The target is a sulfurtransferase TusA family protein from Wenzhouxiangella.

Target sequence: MKTPPGSPANTDPEFDRQLDVRGQDCPVPALQARRCLDAMTAGQVLEVLATDPLAELDLQILCERLGHELLAARERAGELAIRIRVSGSRRAGAG

Starting nanobody, numbered sequentially from its first residue: QVQLQESGGGLVQPGGSLRLSCAASGDISNIYYMGWYRQSPGKQRELVATIYSNGIIYHVYSVKGRFTISRENAKNAWYLQMNSLKPEDTGVYYCHAVTLSFDDSWGQGTQVTVSS

In silico complex, binder last:
Amino acid sequence: MKTPPGSPANTDPEFDRQLDVRGQDCPVPALQARRCLDAMTAGQVLEVLATDPLAELDLQILCERLGHELLAARERAGELAIRIRVSGSRRAGAG
Amino acid sequence: QVQLQESGGGLVQPGGSLRLSCAASGDISNIYYMGWYRQSPGKQRELVATIYSNGIIYHVYSVKGRFTISRENAKNAWYLQMNSLKPEDTGVYYCHAVTLSFDDSWGQGTQVTVSS
């Protein structure tokens, strides 16, 4: 169920799945995000909630390597919300 | 693919020391994290220590000051020096590697038993 487009009330851009890895130390947030992204359909958006400040760097590396698009990273009160759009073309280990 | 082989486990008295070794082969140029995990009887596998490709090292609180992770680049090997061993350190110790694409690989594990 989605908020109607064009509403200023949605300061939370759309996402299709949310992964909550707050309290987890690196590399766990990126490992779990990879598993989610691998199971998602191209064009879908994953939101990752994290507290380890290095999680954003790991997710940037992950996105660069796998061709996913890092759409946004927001920080509030020591918590990160990072949104990633899935690419459908590449998975690790695929020939 | 990265392949990992642990060695160096064994039986030791409380207060003793062991050095675990992890040898890596295969596509090792892309390793970003290497860590040691352990699994005690009846518990989930837990992180013990990590070393990052940039040289940053992390040890969990319960082993800080007693265990040291290190790397020998010439041999593509990582070590866990375990000193002042306690019975609660008993478990199977696994080497873990994570690549820059966040694929991971696990070794087969090596048993560490600390018993009086």

Everything said here about structure and binding, outcomes included, was computed from structure predictions, and none of it was measured.

## Trial 1: Asp104Asn

The first mutation was Asp104Asn, made on the starting design, which served as the first running best. Asp104 sits in the binder's CDR3, where its side chain lay against the target's Leu31, a helix residue. Asparagine is close to aspartate in size but carries no charge.

The resulting binder was predicted to be a looser binder of the target than the running best, which stayed unchanged. Asn104 could not be placed with confidence, so its contacts are unknown. Since size barely changed, the lost negative charge is the likelier cause, on a target surface that includes several arginines.

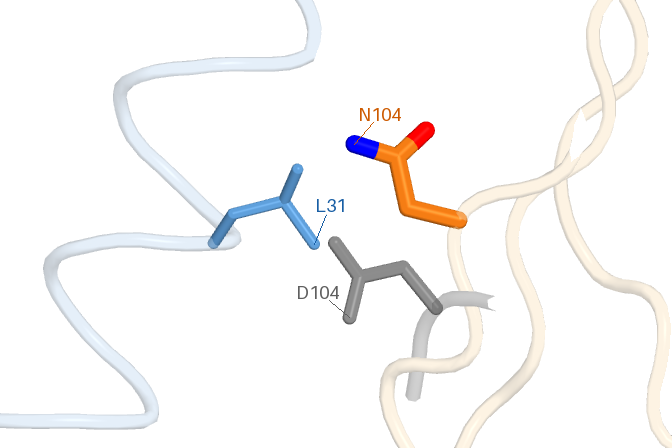
Asp104Asn beside the target's Leu31, with the old side chain in gray, the new one in orange and the target's residue in blue. Here and below, any dashes link polar atoms that lie close in one sampled model; the description keeps to bonds found in a majority of the models.

## Trial 2: Phe102Leu

Phe102, also in CDR3, reached into a largely greasy patch of the target, touching Ala30, Leu31, Asp58, Ile61 and Leu62. Phe102Leu kept the side chain nonpolar but made it smaller and removed the ring.

Applied to the running best, Phe102Leu was predicted to disfavor binding, and the mutation was not carried forward. The model gave no reliable position for Leu102. A plausible reading is that leucine, though suitably greasy, was too small to cover the surface that the phenylalanine ring had covered.

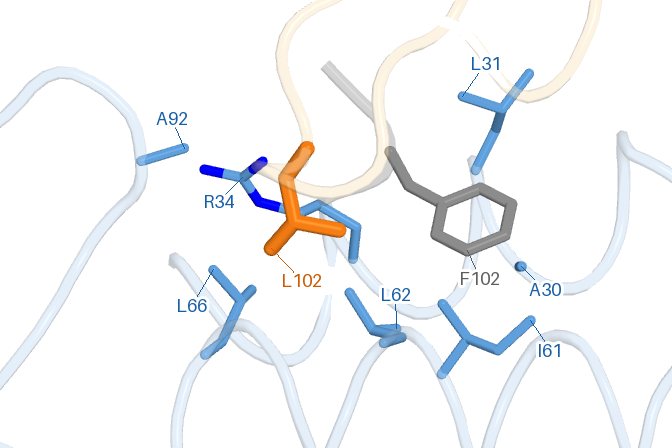
Phe102Leu, laid onto the earlier design's pose, near the target's Ala30, Leu31, Ile61 and Leu62.

## Trial 3: Phe102Trp

The same position was next given a larger aromatic. Phe102Trp put a two-ring side chain where phenylalanine had packed against Ala30, Leu31, Asp58, Ile61 and Leu62 of the target.

The binder with Phe102Trp was a weaker predicted hit than the running best, so phenylalanine stayed. Trp102 was not confidently placed either. With the smaller leucine and the larger tryptophan both predicted to be worse, the site probably suits a side chain of about phenylalanine's size.

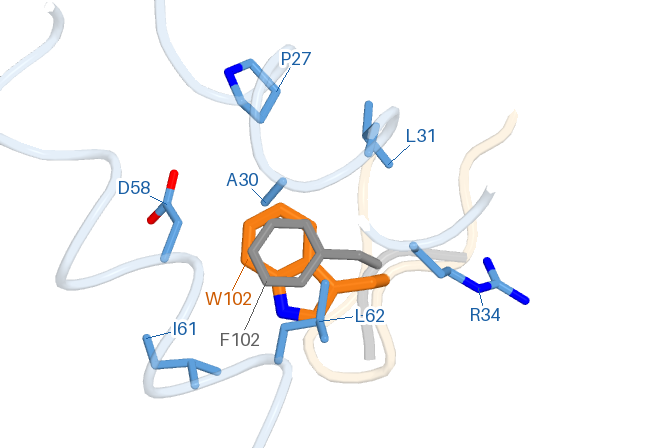
Phe102Trp near the target's Ala30, Leu31, Asp58, Ile61 and Leu62.

## Trial 4: Asp103Trp

Asp103 in CDR3 formed a salt bridge with the target's Arg34. Asp103Trp exchanged that small, charged side chain for a large, neutral aromatic one.

With Asp103Trp in the binder, its engagement with the target was predicted to be preserved. There was no gain, so the running best kept Asp103. In the model, Trp103 packed against Arg34, the same residue that aspartate had paired with. Aromatic contact with the arginine probably made up for the lost charge pairing.

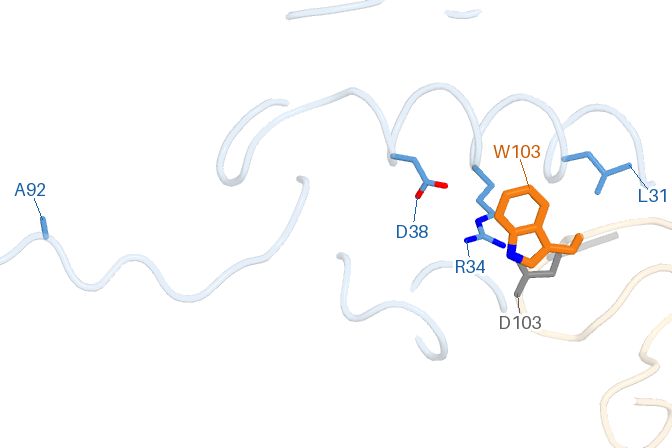
Asp103Trp beside the target's Arg34, with Leu31, Asp38 and Ala92 nearby.

## Trial 5: Tyr33Asp

Tyr33 lies in CDR1. Its side chain packed on the target's Pro27, in a loop, and hydrogen-bonded to Asp58, in a helix. Tyr33Asp replaced the ring with a short, negatively charged side chain.

When Tyr33Asp was put into the binder, predicted affinity for the target fell sharply, and the running best was kept. The model was unsure where Asp33 would sit. The likely problem is twofold: the ring that covered Pro27 was gone, and a second negative charge had been brought close to Asp58.

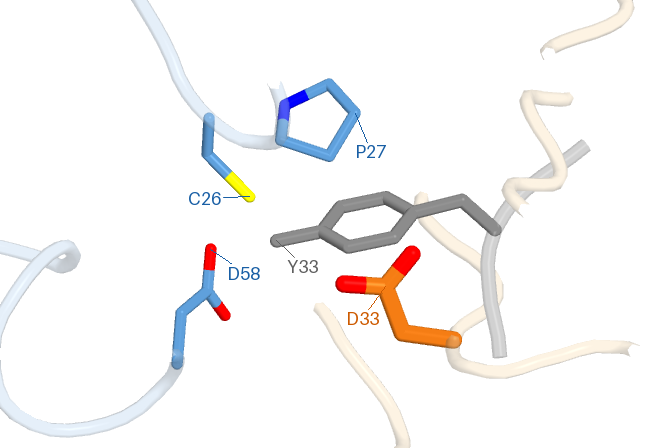
Tyr33Asp near the target's Cys26, Pro27 and Asp58.

## Trial 6: Tyr33Phe

A milder mutation followed at the same CDR1 position. Tyr33Phe kept the aromatic ring that packed on Pro27 and removed only the hydroxyl, and with it the side chain's means of hydrogen bonding to the target's Asp58.

The result was predicted to be a looser binder of the target than the running best, though the drop was smaller than with aspartate. Tyr33 remained. Phe33's placement was too uncertain to interpret, but the missing hydrogen bond to Asp58 is the natural suspect, because little else had changed.

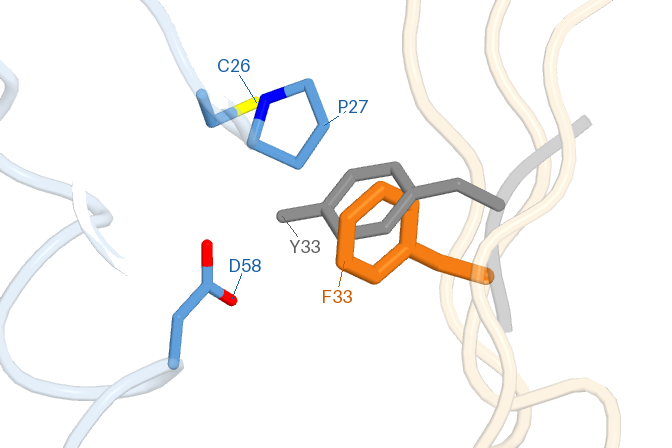
Tyr33Phe near the target's Cys26, Pro27 and Asp58.

## Trial 7: Phe102Gln

Phe102Gln returned to the CDR3 residue that packed on the target's Ala30, Leu31, Asp58, Ile61 and Leu62. This time the replacement was polar and uncharged, with no ring.

Applied to the running best, Phe102Gln was predicted to disfavor binding strongly, more so than either leucine or tryptophan, and it was dropped. No dependable pose emerged for Gln102. A polar group facing mostly nonpolar side chains probably loses its contacts with water and gains little in return.

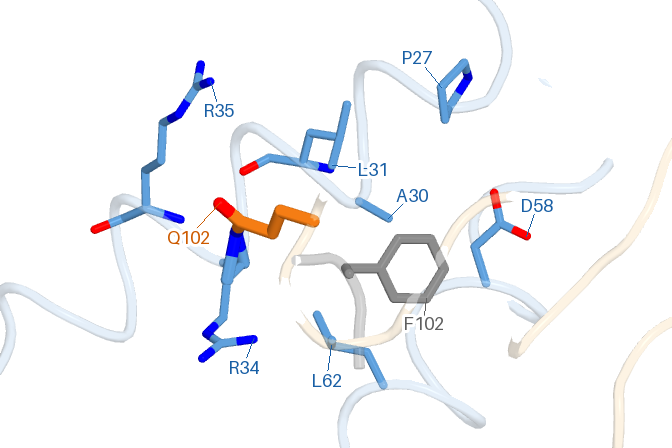
Phe102Gln near the target's Ala30, Leu31, Asp58 and Leu62.

## Trial 8: Tyr58Asn

Tyr58 is in CDR2, at the margin of the interface, where it made only slight contact with the target's Asp25. Tyr58Asn replaced the large aromatic side chain with a small polar one.

The binder with Tyr58Asn was a stronger predicted hit than the running best. It became the new running best, and Asn58 was carried into every later trial. Asn58 itself held no lasting contact with the target, so the contacts do not explain the gain. They show only that Tyr58 had little to lose.

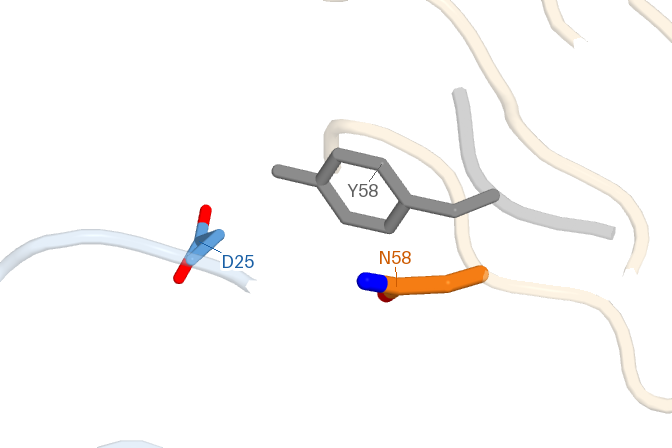
Tyr58Asn near the target's Asp25.

## Trial 9: Ser101Tyr

Ser101 in CDR3 hydrogen-bonded to the target's Arg34 twice over, once through its backbone and once through its side chain. Ser101Tyr put a large aromatic side chain with a hydroxyl in place of the small serine.

With Ser101Tyr, the binder's engagement with the target was predicted to be enhanced, and the mutation was carried forward. The backbone hydrogen bond to Arg34 survived and the side-chain one did not. In exchange, Tyr101 packed on Arg65, Leu66, Gly93 and Ala94. This broader contact probably outweighed the lost hydrogen bond.

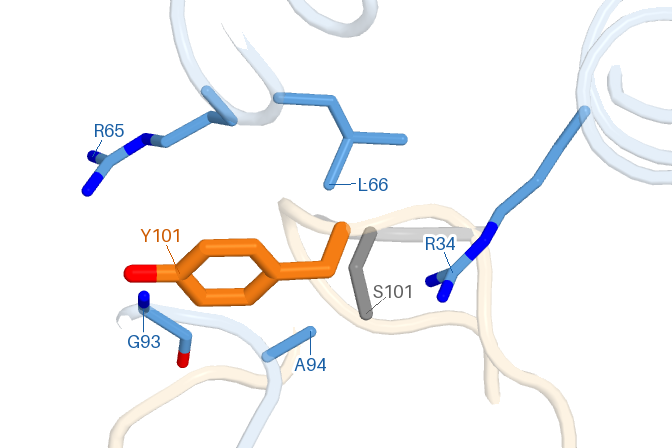
Ser101Tyr near the target's Arg34, Arg65, Leu66, Gly93 and Ala94.

## Trial 10: Asp104Glu

Asp104 still packed on the target's Leu31. Asp104Glu preserved its negative charge and lengthened the side chain by one carbon.

When Asp104Glu was put into the binder, predicted affinity for the target rose, giving a new running best with Glu104. The contact with Leu31 was kept, and a salt bridge to the target's Arg35 appeared. The added reach probably let the charge meet that arginine. This agrees with the earlier loss on neutral asparagine.

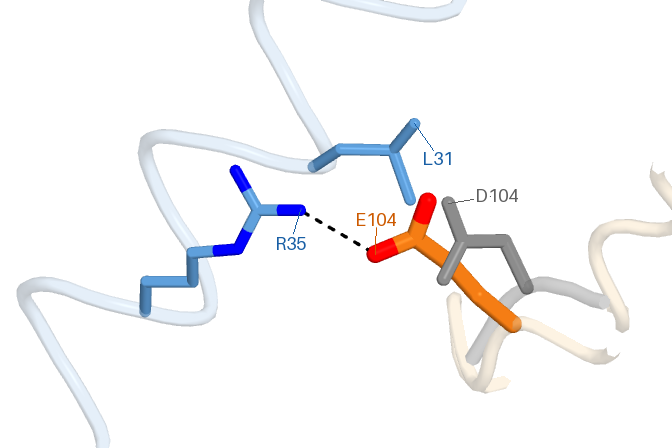
Asp104Glu near the target's Leu31 and Arg35.

## Trial 11: Tyr33Phe + Leu100Tyr

Two mutations were made together. Tyr33 in CDR1 now packed on the target's Cys26, Pro27 and Asp58 and hydrogen-bonded to Asp58, while Leu100 in CDR3 packed on Arg65. Tyr33Phe removed a hydroxyl, and Leu100Tyr introduced a ring bearing one.

The pair was predicted to give as tight a binder of the target as the running best, and neither mutation was kept. Phe33 packed on Pro27 and Leu31, and Tyr100 stayed on Arg65. Elsewhere, the binder's Tyr52 gained a hydrogen bond to Asp58, but Asp103 lost its salt bridge with Arg34 and Phe102 its contact with Leu31. These gains and losses may have roughly cancelled.

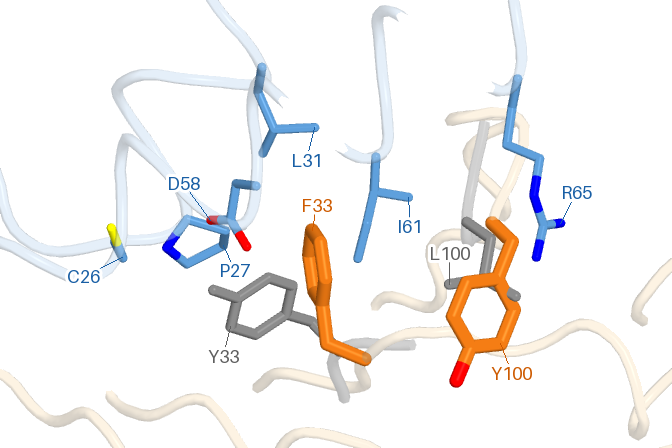
Tyr33Phe + Leu100Tyr near the target's Pro27, Leu31, Asp58 and Arg65.

## Trial 12: Asp103Glu

In the running best, Asp103 kept its salt bridge with the target's Arg34. Asp103Glu retained the charge on a longer side chain, the same exchange already made at neighboring position 104.

Applied to the running best, Asp103Glu was predicted to disfavor binding, so Asp103 stayed. Glu103 made only marginal contact with Arg34, and the salt bridge was gone. The longer side chain probably fitted this spot less well, and unlike tryptophan it brought no packing to compensate.

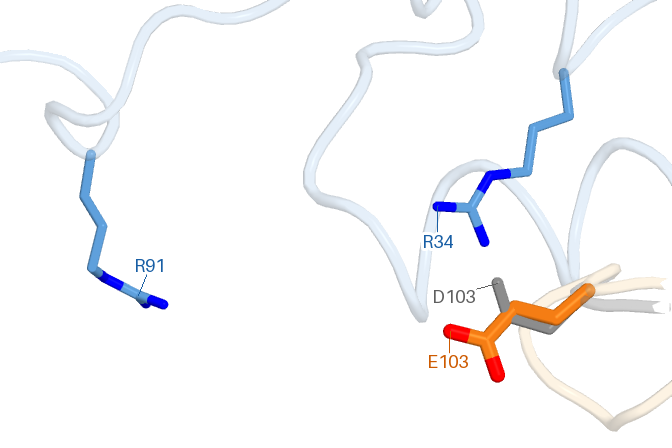
Asp103Glu near the target's Arg34 and Arg91.

## Trial 13: Phe102Lys

Phe102 still occupied its patch of Ala30, Leu31, Asp58, Ile61 and Leu62 on the target. Phe102Lys replaced the ring with a long, flexible, positively charged side chain.

The binder with Phe102Lys was a much weaker predicted hit than the running best, and the mutation was rejected. Lys102 had no trustworthy position. Asp58 might have offered a partner for the new charge, but the rest of the patch is nonpolar, and a charged group there probably costs more than it returns.

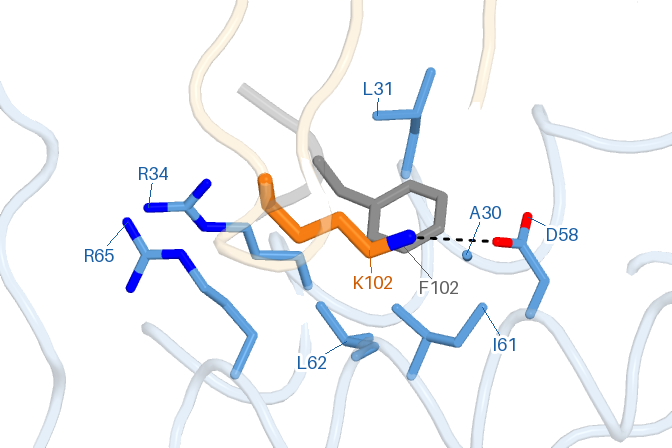
Phe102Lys near the target's Ala30, Leu31, Asp58, Ile61 and Leu62.

## Trial 14: Asp103Trp

Asp103Trp was tried again, now in a binder that also carried Asn58, Tyr101 and Glu104. Asp103 was still paired with the target's Arg34 through a salt bridge.

With Asp103Trp, the binder's engagement with the target was again predicted to be preserved, and the running best did not change. Trp103 packed on Arg34 as before. Packing and charge pairing seem to be near-equal ways of meeting this arginine, even with altered neighbors.

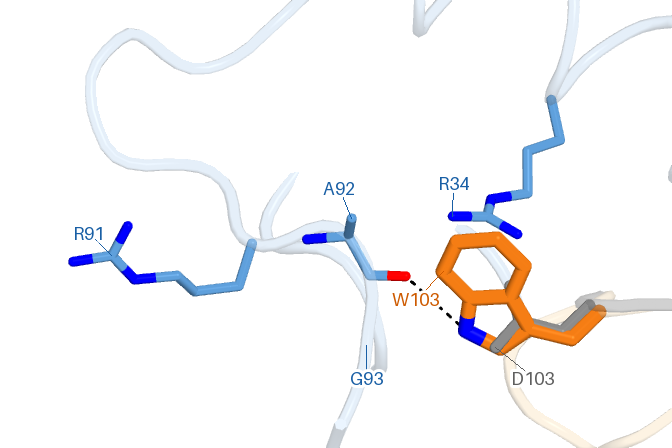
Asp103Trp near the target's Arg34, Arg91, Ala92 and Gly93.

## Trial 15: Ile57Asp

Ile57 in CDR2 only grazed the target's Leu54. Ile57Asp turned a greasy side chain into a negatively charged one.

When Ile57Asp was put into the binder, predicted affinity for the target held, and the running best kept Ile57. Asp57 made no stable contact with the target. The original contact was so slight that there was probably little to lose.

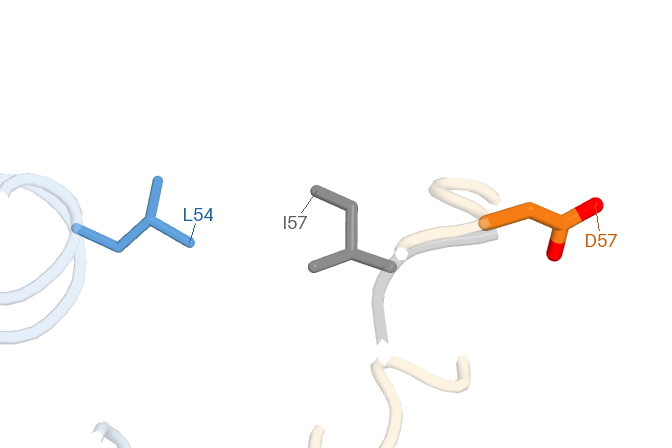
Ile57Asp near the target's Leu54.

## Trial 16: Phe102Gln

Phe102Gln was also repeated on the updated binder, where Phe102 still packed on the target's Ala30, Leu31, Asp58, Ile61 and Leu62.

The result was once more predicted to be a far looser binder of the target than the running best, and Phe102 was retained. Gln102 again lacked a clear pose. The new neighbors did not rescue it, which fits a patch that needs a nonpolar ring.

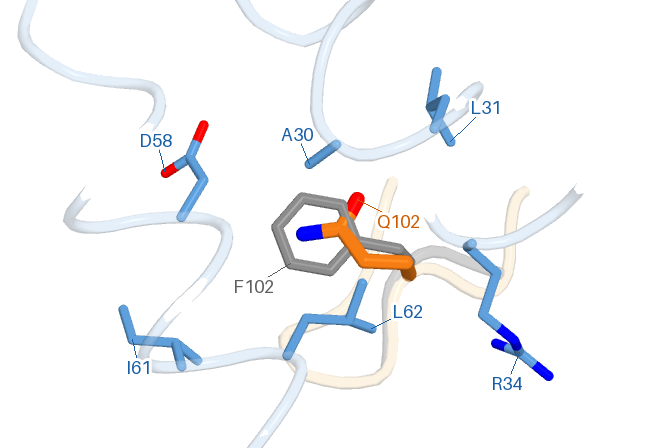
Phe102Gln near the target's Ala30, Leu31, Asp58, Ile61 and Leu62.

## Trial 17: Tyr33Val + Leu100Tyr

This pair reused Leu100Tyr, with Leu100 packed on the target's Arg65, and joined it to Tyr33Val. Tyr33 packed on Cys26, Pro27 and Asp58 and hydrogen-bonded to Asp58. Valine is small and nonpolar and cannot make that bond.

Applied to the running best, Tyr33Val + Leu100Tyr was predicted to favor binding, and both mutations were carried forward. Val33 kept contact with Pro27, and Tyr100 packed on Arg65. The binder's Tyr52 gained packing and a hydrogen bond to Asp58, and Leu47 packed on Asp25. Tyr52 probably took over the role Tyr33 had played at Asp58. Neither mutation was tested alone on this background, so the credit belongs to the pair.

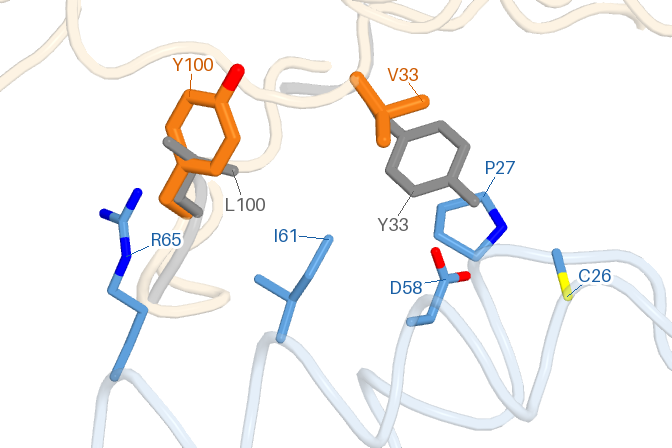
Tyr33Val + Leu100Tyr near the target's Cys26, Pro27, Asp58 and Arg65.

The last running best is the overall best, predicted to be far better than the start. It carries Tyr33Val, Tyr58Asn, Leu100Tyr, Ser101Tyr and Asp104Glu.

Final design: QVQLQESGGGLVQPGGSLRLSCAASGDISNIYVMGWYRQSPGKQRELVATIYSNGIINHVYSVKGRFTISRENAKNAWYLQMNSLKPEDTGVYYCHAVTYYFDESWGQGTQVTVSS

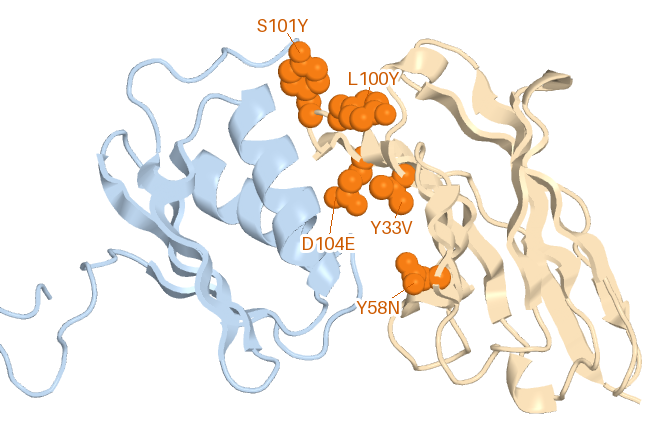
The whole final complex, with the target in pale blue, the binder in pale orange and the side chains that differ from the start as orange spheres.

## What this target wants from a binder

The predictions favor a CDR3 built around phenylalanine at 102, set against Ala30, Leu31, Asp58, Ile61 and Leu62 of the target. Every replacement tried there was predicted to be worse, and the polar and charged ones were worst.

Around that anchor, the target's arginines reward matched partners. Position 104 favors a negative charge with glutamate's reach, toward Arg35. Position 103 favors aspartate or tryptophan against Arg34, but not glutamate. Position 101 favors tyrosine, whose ring spreads over Arg65 and its surroundings.

Asp58 favors a hydrogen-bonding partner, which can come from Tyr33 or, in the final design, from Tyr52 and Tyr32. At position 33, avoid a negative charge. Phenylalanine alone was also unfavorable there, while valine did well together with Tyr100; how much each contributed is unresolved.

The CDR2 edge is more forgiving. Asparagine at 58 was favored for reasons the contacts do not show, and aspartate at 57 changed little.